# Interface mutations in a nanobody against ribosomal protein bL21

The binder, a 122-residue nanobody, covers a surface of β-strands and adjoining loops on large ribosomal subunit protein bL21 from Pseudomonadota, where charged and hydrophobic side chains lie side by side. All structures and binding outcomes here are computational predictions, and none has been measured.

Target sequence: MFAVIETGGKQYRVHQDGVYKVEKLAGNIGDKVSFDQVLMLGGAENVTTVGAPFIKDASVEVEIVEQMKDKKVIVFKKQRRQHYRRKKGHRQQVTLVKVTNIHNK

Starting binder: EVQLVESGGGVVQPGGSLRLSCAASGFTISDYVMYWYRQAAGIERELIASIYLRGNTEYADSVKGRFTISRDNSENTMYLQMNSLRAEDTGLYYCVKVKVPESLDEDPNSVWGQGTLVTVSS

Structure prediction before any mutation:
């Protein structure tokens, strides 16, 4: 079974025990967070449910496993090394979450 | 090519100990979230231990206090120390390199080893 959730303006296709980088969430490592913006549920016996825009009473529970600064790759031109030291990357704050439960009601 | 090879399984008496190893090749083990799963006959795979990028760990309630996950970055190897083994710990143990997708289009599949068998019997 999988779900498609929306958080931080991005969509994630998630499954049980999967780990995902999401936009920073408030909280400490070990905290449980519930996502209620579920766009799609699928994979159970080939049943797919699509929200309009969200599926009512569906949610995905996750656990915060890391709080980190992601070193987003700034697009460097594939020119030699003359530009790579000046392309200071924006360090995006991200949260690593583990999907602990997918509620389909 | 990414490969995981588990070893250290065997037959042990109840109350005994084993240490499983997961030798990684094709990637640096400390750069990834790693799991141990086990599977007993007729049962779905159970996630039993996790180690995250900072080295923090989690355990299933069924093994908490008895099992310890660790890694040795110089050997590029993950371990599972299993103490106070019980009959219900019998099963095939897998290590897993957890895929953390960067986009919806990325292949979401984690990489699994072939497993090492642990049998706890008197």
């Amino acid at each position: 079974m999988f779900a498609v959730i929306e958080t931080g303006g991005k969509q994630y296709r998630v499954h049980q025990d999967g780990v995902y980088k999401v936009e920073k969430l408030a909280g400490n490592i070990g905290d449980k967070v519930s996502f209620d913006q579920v766009l799609m549920l699928g994979g159970a016996e080939n049943v797919t449910t699509v929200g309009a825009p969200f599926i009512k009473d569906a949610s995905v529970e996750v656990e915060i496993v890391e709080q980190m600064k992601d070193k987003k790759v700034i697009v460097f031109k594939k020119q030699r090394r003359q530009h790579y030291r000046r392309k200071k990357g924006h360090r995006q704050q991200v949260t690593l979450v583990k999907v602990t439960n997918i509620h389909n009601k | 090519e990414v490969q995981l090879v588990e070893s250290g399984g065997g037959v042990v008496q109840p109350g005994g100990s084993l240490r499983l190893s997961c030798a990684a090749s094709g990637f640096t083990i400390s750069d990834y979230v790693m799991y141990w799963y086990r599977q007993a006959a007729g049962i779905e795979r159970e996630l039993i231990a996790s180690i995250y990028l900072r080295g923090n760990t989690e355990y299933a309630d069924s093994v908490k206090g008895r099992f310890t996950i660790s890694r040795d970055n110089s050997e590029n190897t993950m371990y599972l120390q299993m103490n106070s083994l019980r009959a219900e710990d019998t099963g095939l143990y897998y290590c897993v390199k957890v895929k953390v997708p960067e986009s919806l289009d990325e292949d979401p599949n984690s990489v699994w080893g072939q497993g090492t068998l642990v049998t706890v019997s008197s």

Numbering is sequential along each chain and follows no antibody scheme. Mutations are always in the binder, and each variant is built on the running best, initially the starting design.

Variant 1. R54L replaces a CDR2 arginine that rests against target E66 and hydrogen-bonds to it through the backbone. The mutation is predicted to benefit binding and is carried forward. Leucine keeps both contacts, binder G55 gains a backbone bond to E66, and binder L53 reaches target L96, although binder L104 leaves target Q11. The shorter side chain may help CDR2 settle.

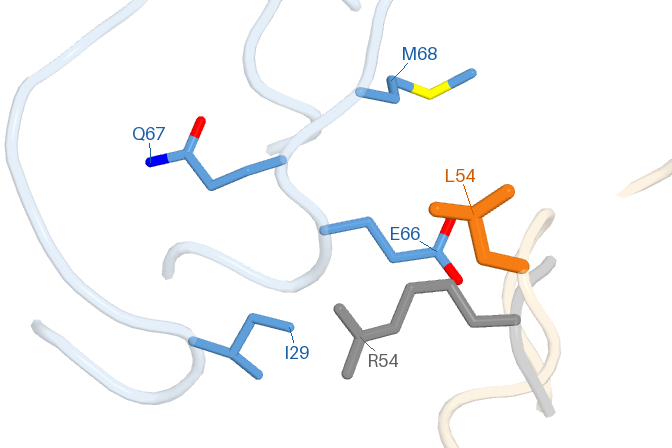
R54L beside target E66, Q67 and M68, with the old side chain gray, the new one orange and target residues blue. In every panel, a dashed line is a polar contact in that particular model; the text goes by what most predictions agree on, which may be fewer bonds.

Variant 2. Y35K changes a CDR1 tyrosine that lies against target D17 and hydrogen-bonds to its backbone. The computed result is much weaker binding. No reliable bound arrangement emerges, which suggests that a positive charge near D17 cannot substitute for the ring and its hydroxyl.

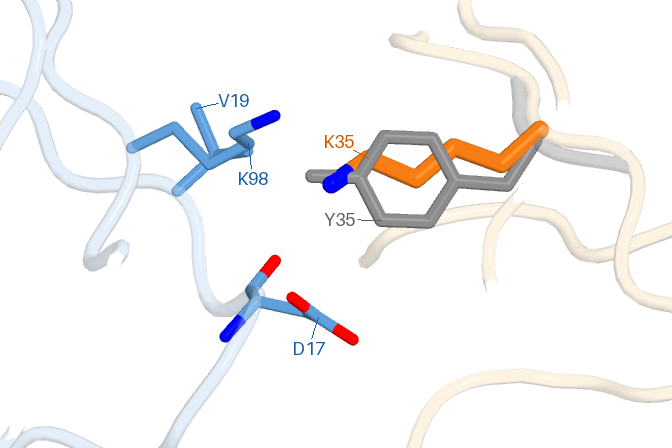
Y35K overlaid on the earlier pose, near target D17, V19 and K98.

Variant 3. Y35W alters the same partner of target D17, while P101Y replaces a CDR3 proline touching target Y20. This variant is expected to bind more loosely. Y101 gains backbone bonds with target V19 and K21, but W35 trades D17 for target V19 and K98, and binder L47 also leaves D17. Those losses may outweigh the new bonds.

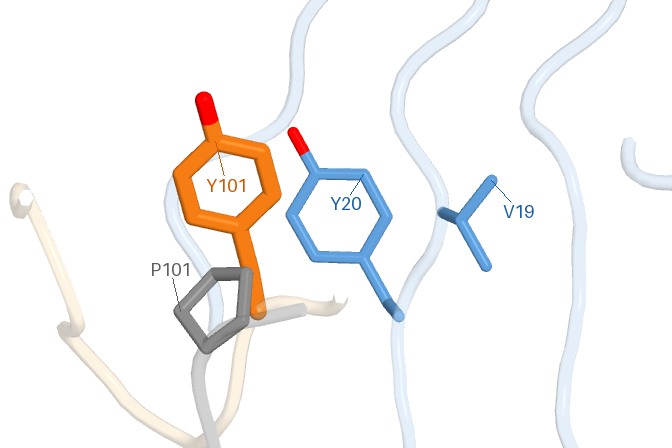
P101Y with target V19 and Y20.

Variant 4. K99F exchanges a CDR3 lysine that only grazes target V19. In the prediction it makes little difference, and it is not kept. Phenylalanine stays equally peripheral, and small contact gains at binder L54 and L104 bring no clear advantage.

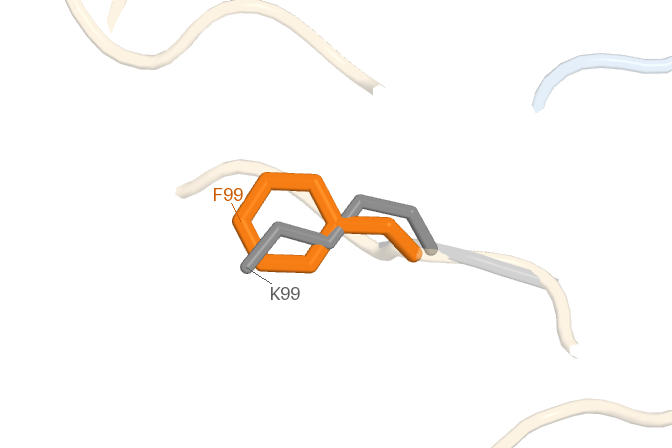
K99F, with no target residue close enough to draw.

Variant 5. Y35V puts a short, branched side chain in place of the tyrosine bonded to target D17. The modelled interaction weakens greatly. Valine makes no lasting contact and binder V98 leaves target V19, though CDR3 gains backbone bonds elsewhere. Together with lysine and tryptophan, valine suggests that this position needs tyrosine's particular reach and hydroxyl.

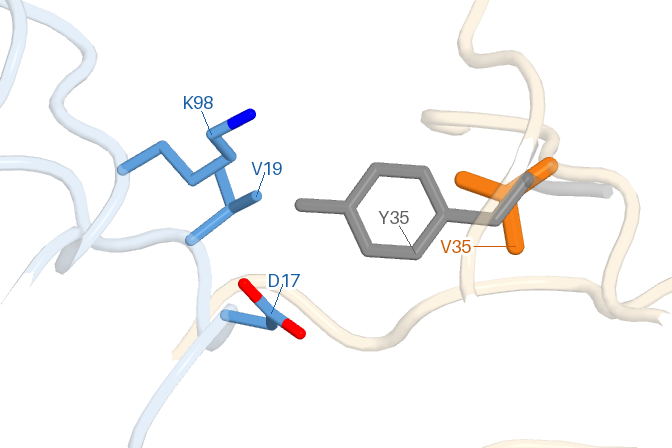
Y35V near target D17, V19 and K98.

Variant 6. N56T changes an asparagine that bonds to the backbone of target V65 and touches E66, and P101I replaces the proline against target Y20. The pair is predicted to benefit binding and joins the running best. T56 bonds to E66 through both backbone and side chain, while I101 keeps Y20 and pairs its backbone with target V19 and K21. Unlike proline, isoleucine has an amide hydrogen to offer a strand, but either mutation could account for the gain.

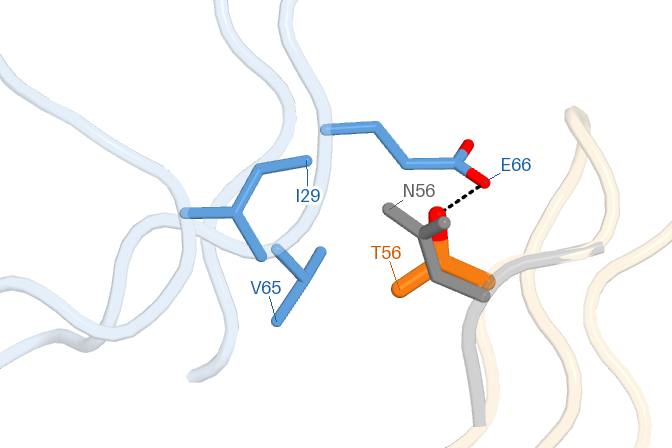
N56T with target I29, V65 and E66.

Variant 7. V33W, L53M, I101N and E102Y alter, respectively, contacts with target V19, with E66, M68 and L96, with the V19–K21 strand, and a salt bridge to K21. Together they produce far weaker predicted binding. The model finds no dependable placement. Crowding, reduced hydrophobic packing and loss of the charge pair are all plausible causes.

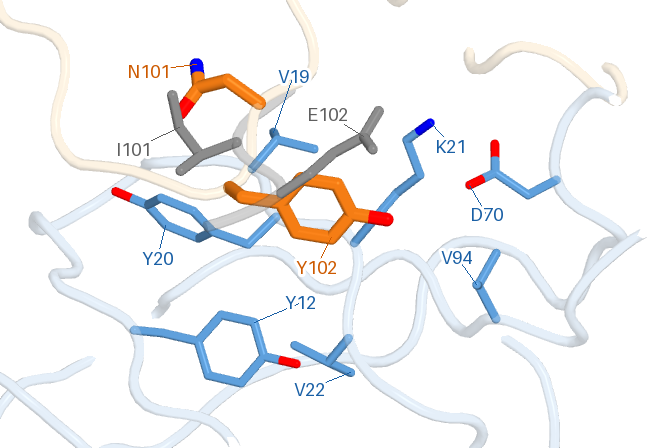
E102Y and I101N near target V19, Y20, K21 and D70.

Variant 8. Y52G removes a CDR2 ring lying across target V65 and E66. The binder is expected to hold the target much more loosely. No trustworthy complex results, probably because glycine offers no packing surface and makes the loop more flexible.

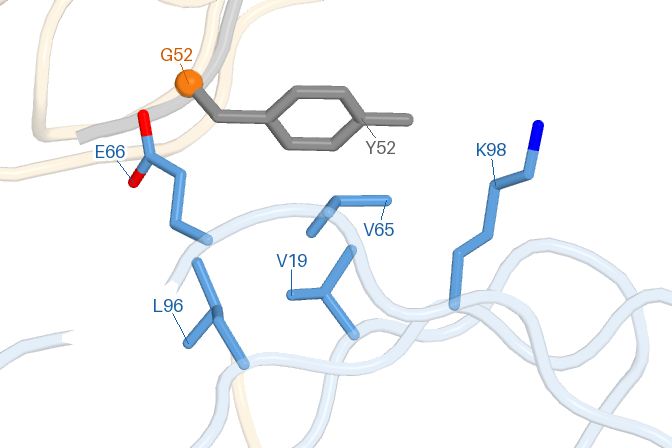
Y52G overlaid on the earlier pose, near target V65, E66 and L96.

Variant 9. E58L replaces a glutamate that pairs with target K98 but sits near the like-charged E63, and K99T changes the lysine grazing target V19. The computed effect is neutral, and neither is kept. L58 rests on target V65 while T99 remains marginal. New packing and relief of repulsion may offset the lost salt bridge.

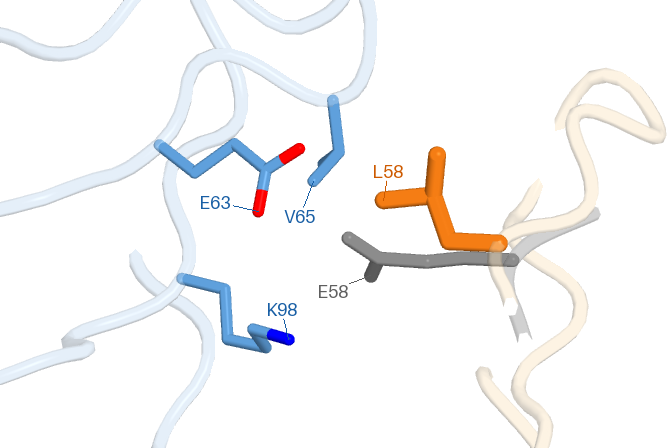
E58L with target E63, V65 and K98.

Variant 10. Y52F, L104I, D105W and P108D come together. Beforehand, Y52 covers target V65 and E66, L104 lies along target Q11–R13, D105 has no stable partner, and P108 skims target H15. The modelled interaction strengthens, and this becomes the running best. F52 retains the ring's contacts, I104 keeps Q11 and Y12 but leaves R13, W105 stays unengaged, and D108 hydrogen-bonds to H15. That bond is a plausible contributor, although no variant isolates it.

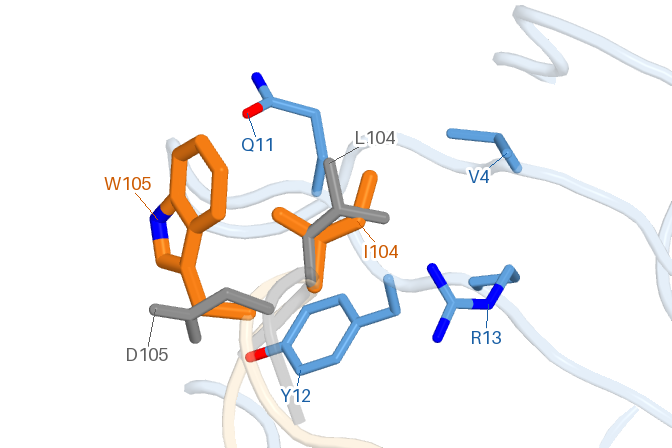
L104I and D105W near target Q11, Y12 and R13.

Variant 11. E58N changes the partner of target K98, W105F an unengaged residue, E106D one that grazes target R13, and D107E one salt-bridged to R13. The set is predicted to be neutral and is not retained. N58 hydrogen-bonds to target E63 and K98, whereas E107 loses R13 and binder D108 no longer nestles against target H15. Gains and losses may cancel.

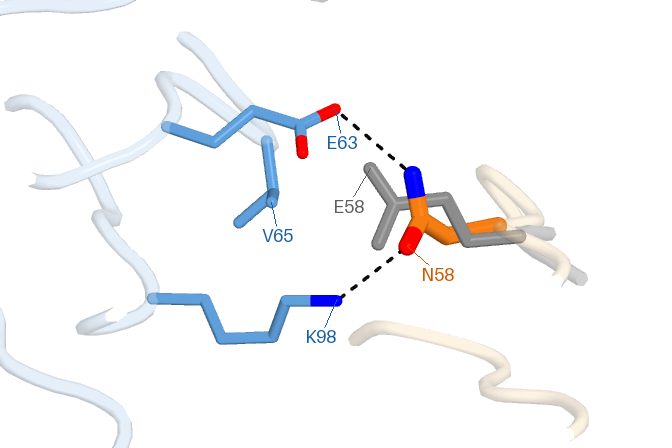
E58N with target E63, V65 and K98.

Variant 12. L53W changes the leucine against target M68 and L96, and I104T the isoleucine against target Q11 and Y12, while E102D and D107L alter the salt bridges to target K21 and R13. The computed result is much weaker binding. The binder cannot be placed with confidence, so excess bulk at position 53 and disrupted CDR3 contacts both remain possible explanations.

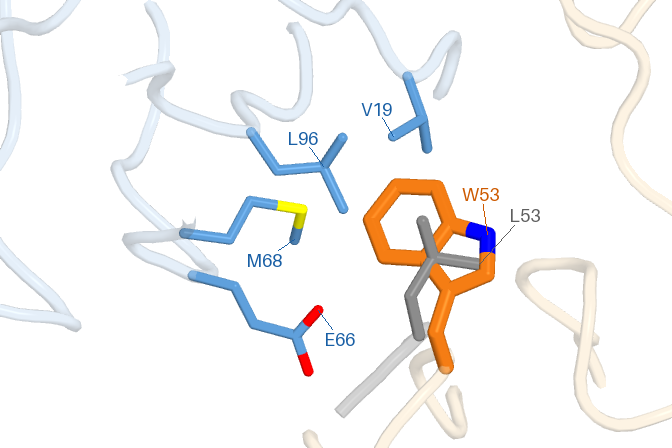
L53W overlaid on the earlier pose, near target E66, M68 and L96.

Variant 13. T56R replaces the threonine bonded to target E66, and I101Y the isoleucine on the target's V19–K21 strand. This variant is expected to bind far more loosely. Y101 preserves the strand contacts, but R56 abandons E66 for target I29, V65 and a salt bridge with E63, and binder D107 loses target R13. Leaving E66 may be the main cost, though tyrosine could contribute.

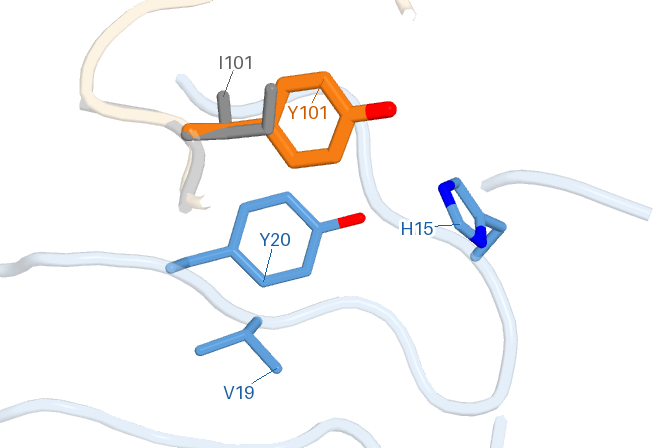
I101Y with target H15, V19 and Y20.

Variant 14. L54M changes the leucine against target E66 and M68, and V100I the valine among target V19, K21 and L96. The prediction is a loss for binding. I100 keeps its partners, but M54 leaves M68 and binder T56 loses E66 entirely. Even conservative changes may therefore disturb the seating of CDR2.

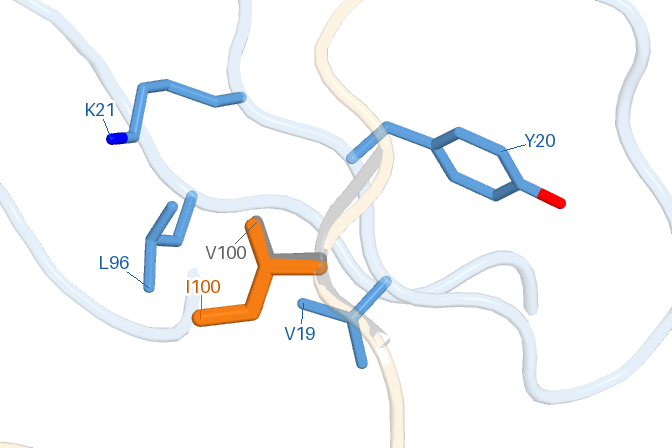
V100I with target V19, Y20, K21 and L96.

Variant 15. E58Y and E106W replace glutamates that respectively pair with target K98 and graze target R13. The modelled interaction weakens sharply. Y58 only brushes target E63, W106 finds no stable partner, and binder E102 loses a backbone bond to target K10. Variants 9 and 11 tolerate losing the K98 salt bridge, so the contacts do not fully explain this drop.

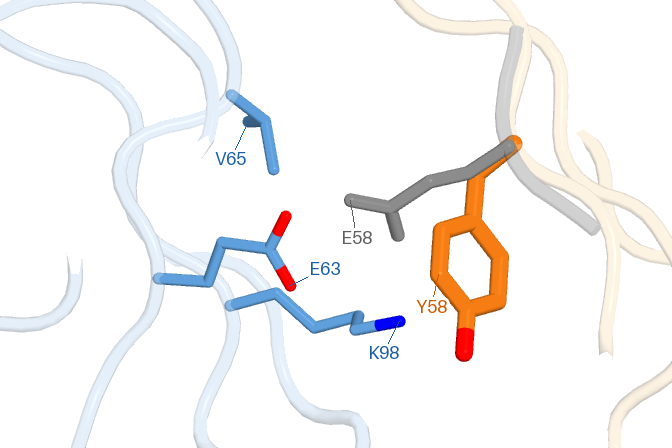
E58Y near target E63, V65 and K98.

Variant 16. V33M lengthens the residue touching target V19, and L53K changes the leucine against target M68 and L96. The pair is predicted to be strongly detrimental. M33 still meets V19, but K53 gives up the hydrophobic contacts for a salt bridge with target E66, which binder F52 and L54 no longer touch. A charge pair seems a poor substitute for that packing, although V33M may share responsibility.

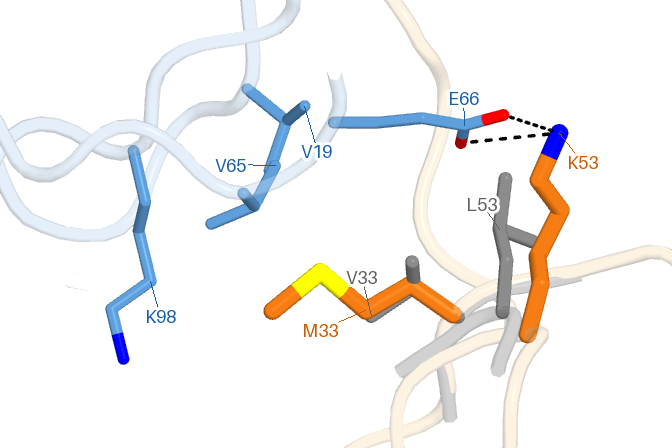
L53K and V33M near target V19, V65 and E66, with the old binder overlaid on the new pose.

Variant 10 is the best design overall, with much stronger predicted binding than the start. It carries Y52F, R54L, N56T, P101I, L104I, D105W and P108D.

Final binder: EVQLVESGGGVVQPGGSLRLSCAASGFTISDYVMYWYRQAAGIERELIASIFLLGTTEYADSVKGRFTISRDNSENTMYLQMNSLRAEDTGLYYCVKVKVIESIWEDDNSVWGQGTLVTVSS

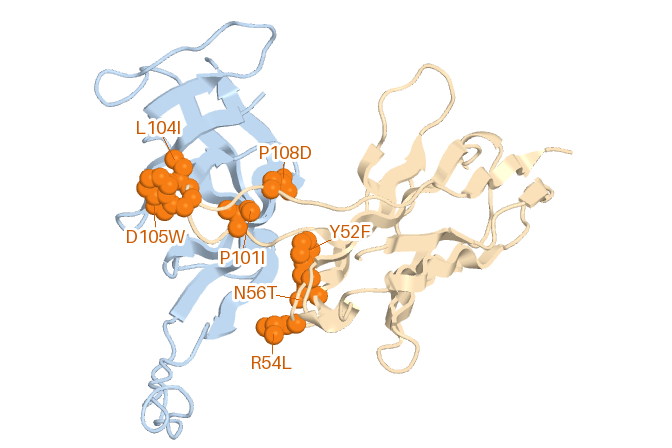
The final complex, with the target pale blue, the binder pale orange and side chains that differ from the start as orange spheres.

The predictions favor a CDR2 that surrounds target E66 with hydrogen bonds from the backbone of residues 53–56 and the side chain of T56. An aromatic ring at binder position 52 covers target V65, and leucines at 53 and 54 meet the target's M68 and L96 patch. At target D17, they favor tyrosine at binder position 35, accompanied by framework Y37 and L47.

In CDR3, the favored design places V100 and I101 along the target's V19–K21 strand, with backbone pairing at 101, and I104 against target Q11 and Y12. Acidic binder residues 102, 107 and 108 meet target K21, R13 and H15, respectively. Positions 99 and 105 appear permissive, and 58 accepts leucine or asparagine. The predictions argue most directly against replacing Y35 or removing the ring at 52. On the weaker evidence of combined mutations, they also discourage positive charge at 53 or 56 and added bulk at 33, 53 or 58.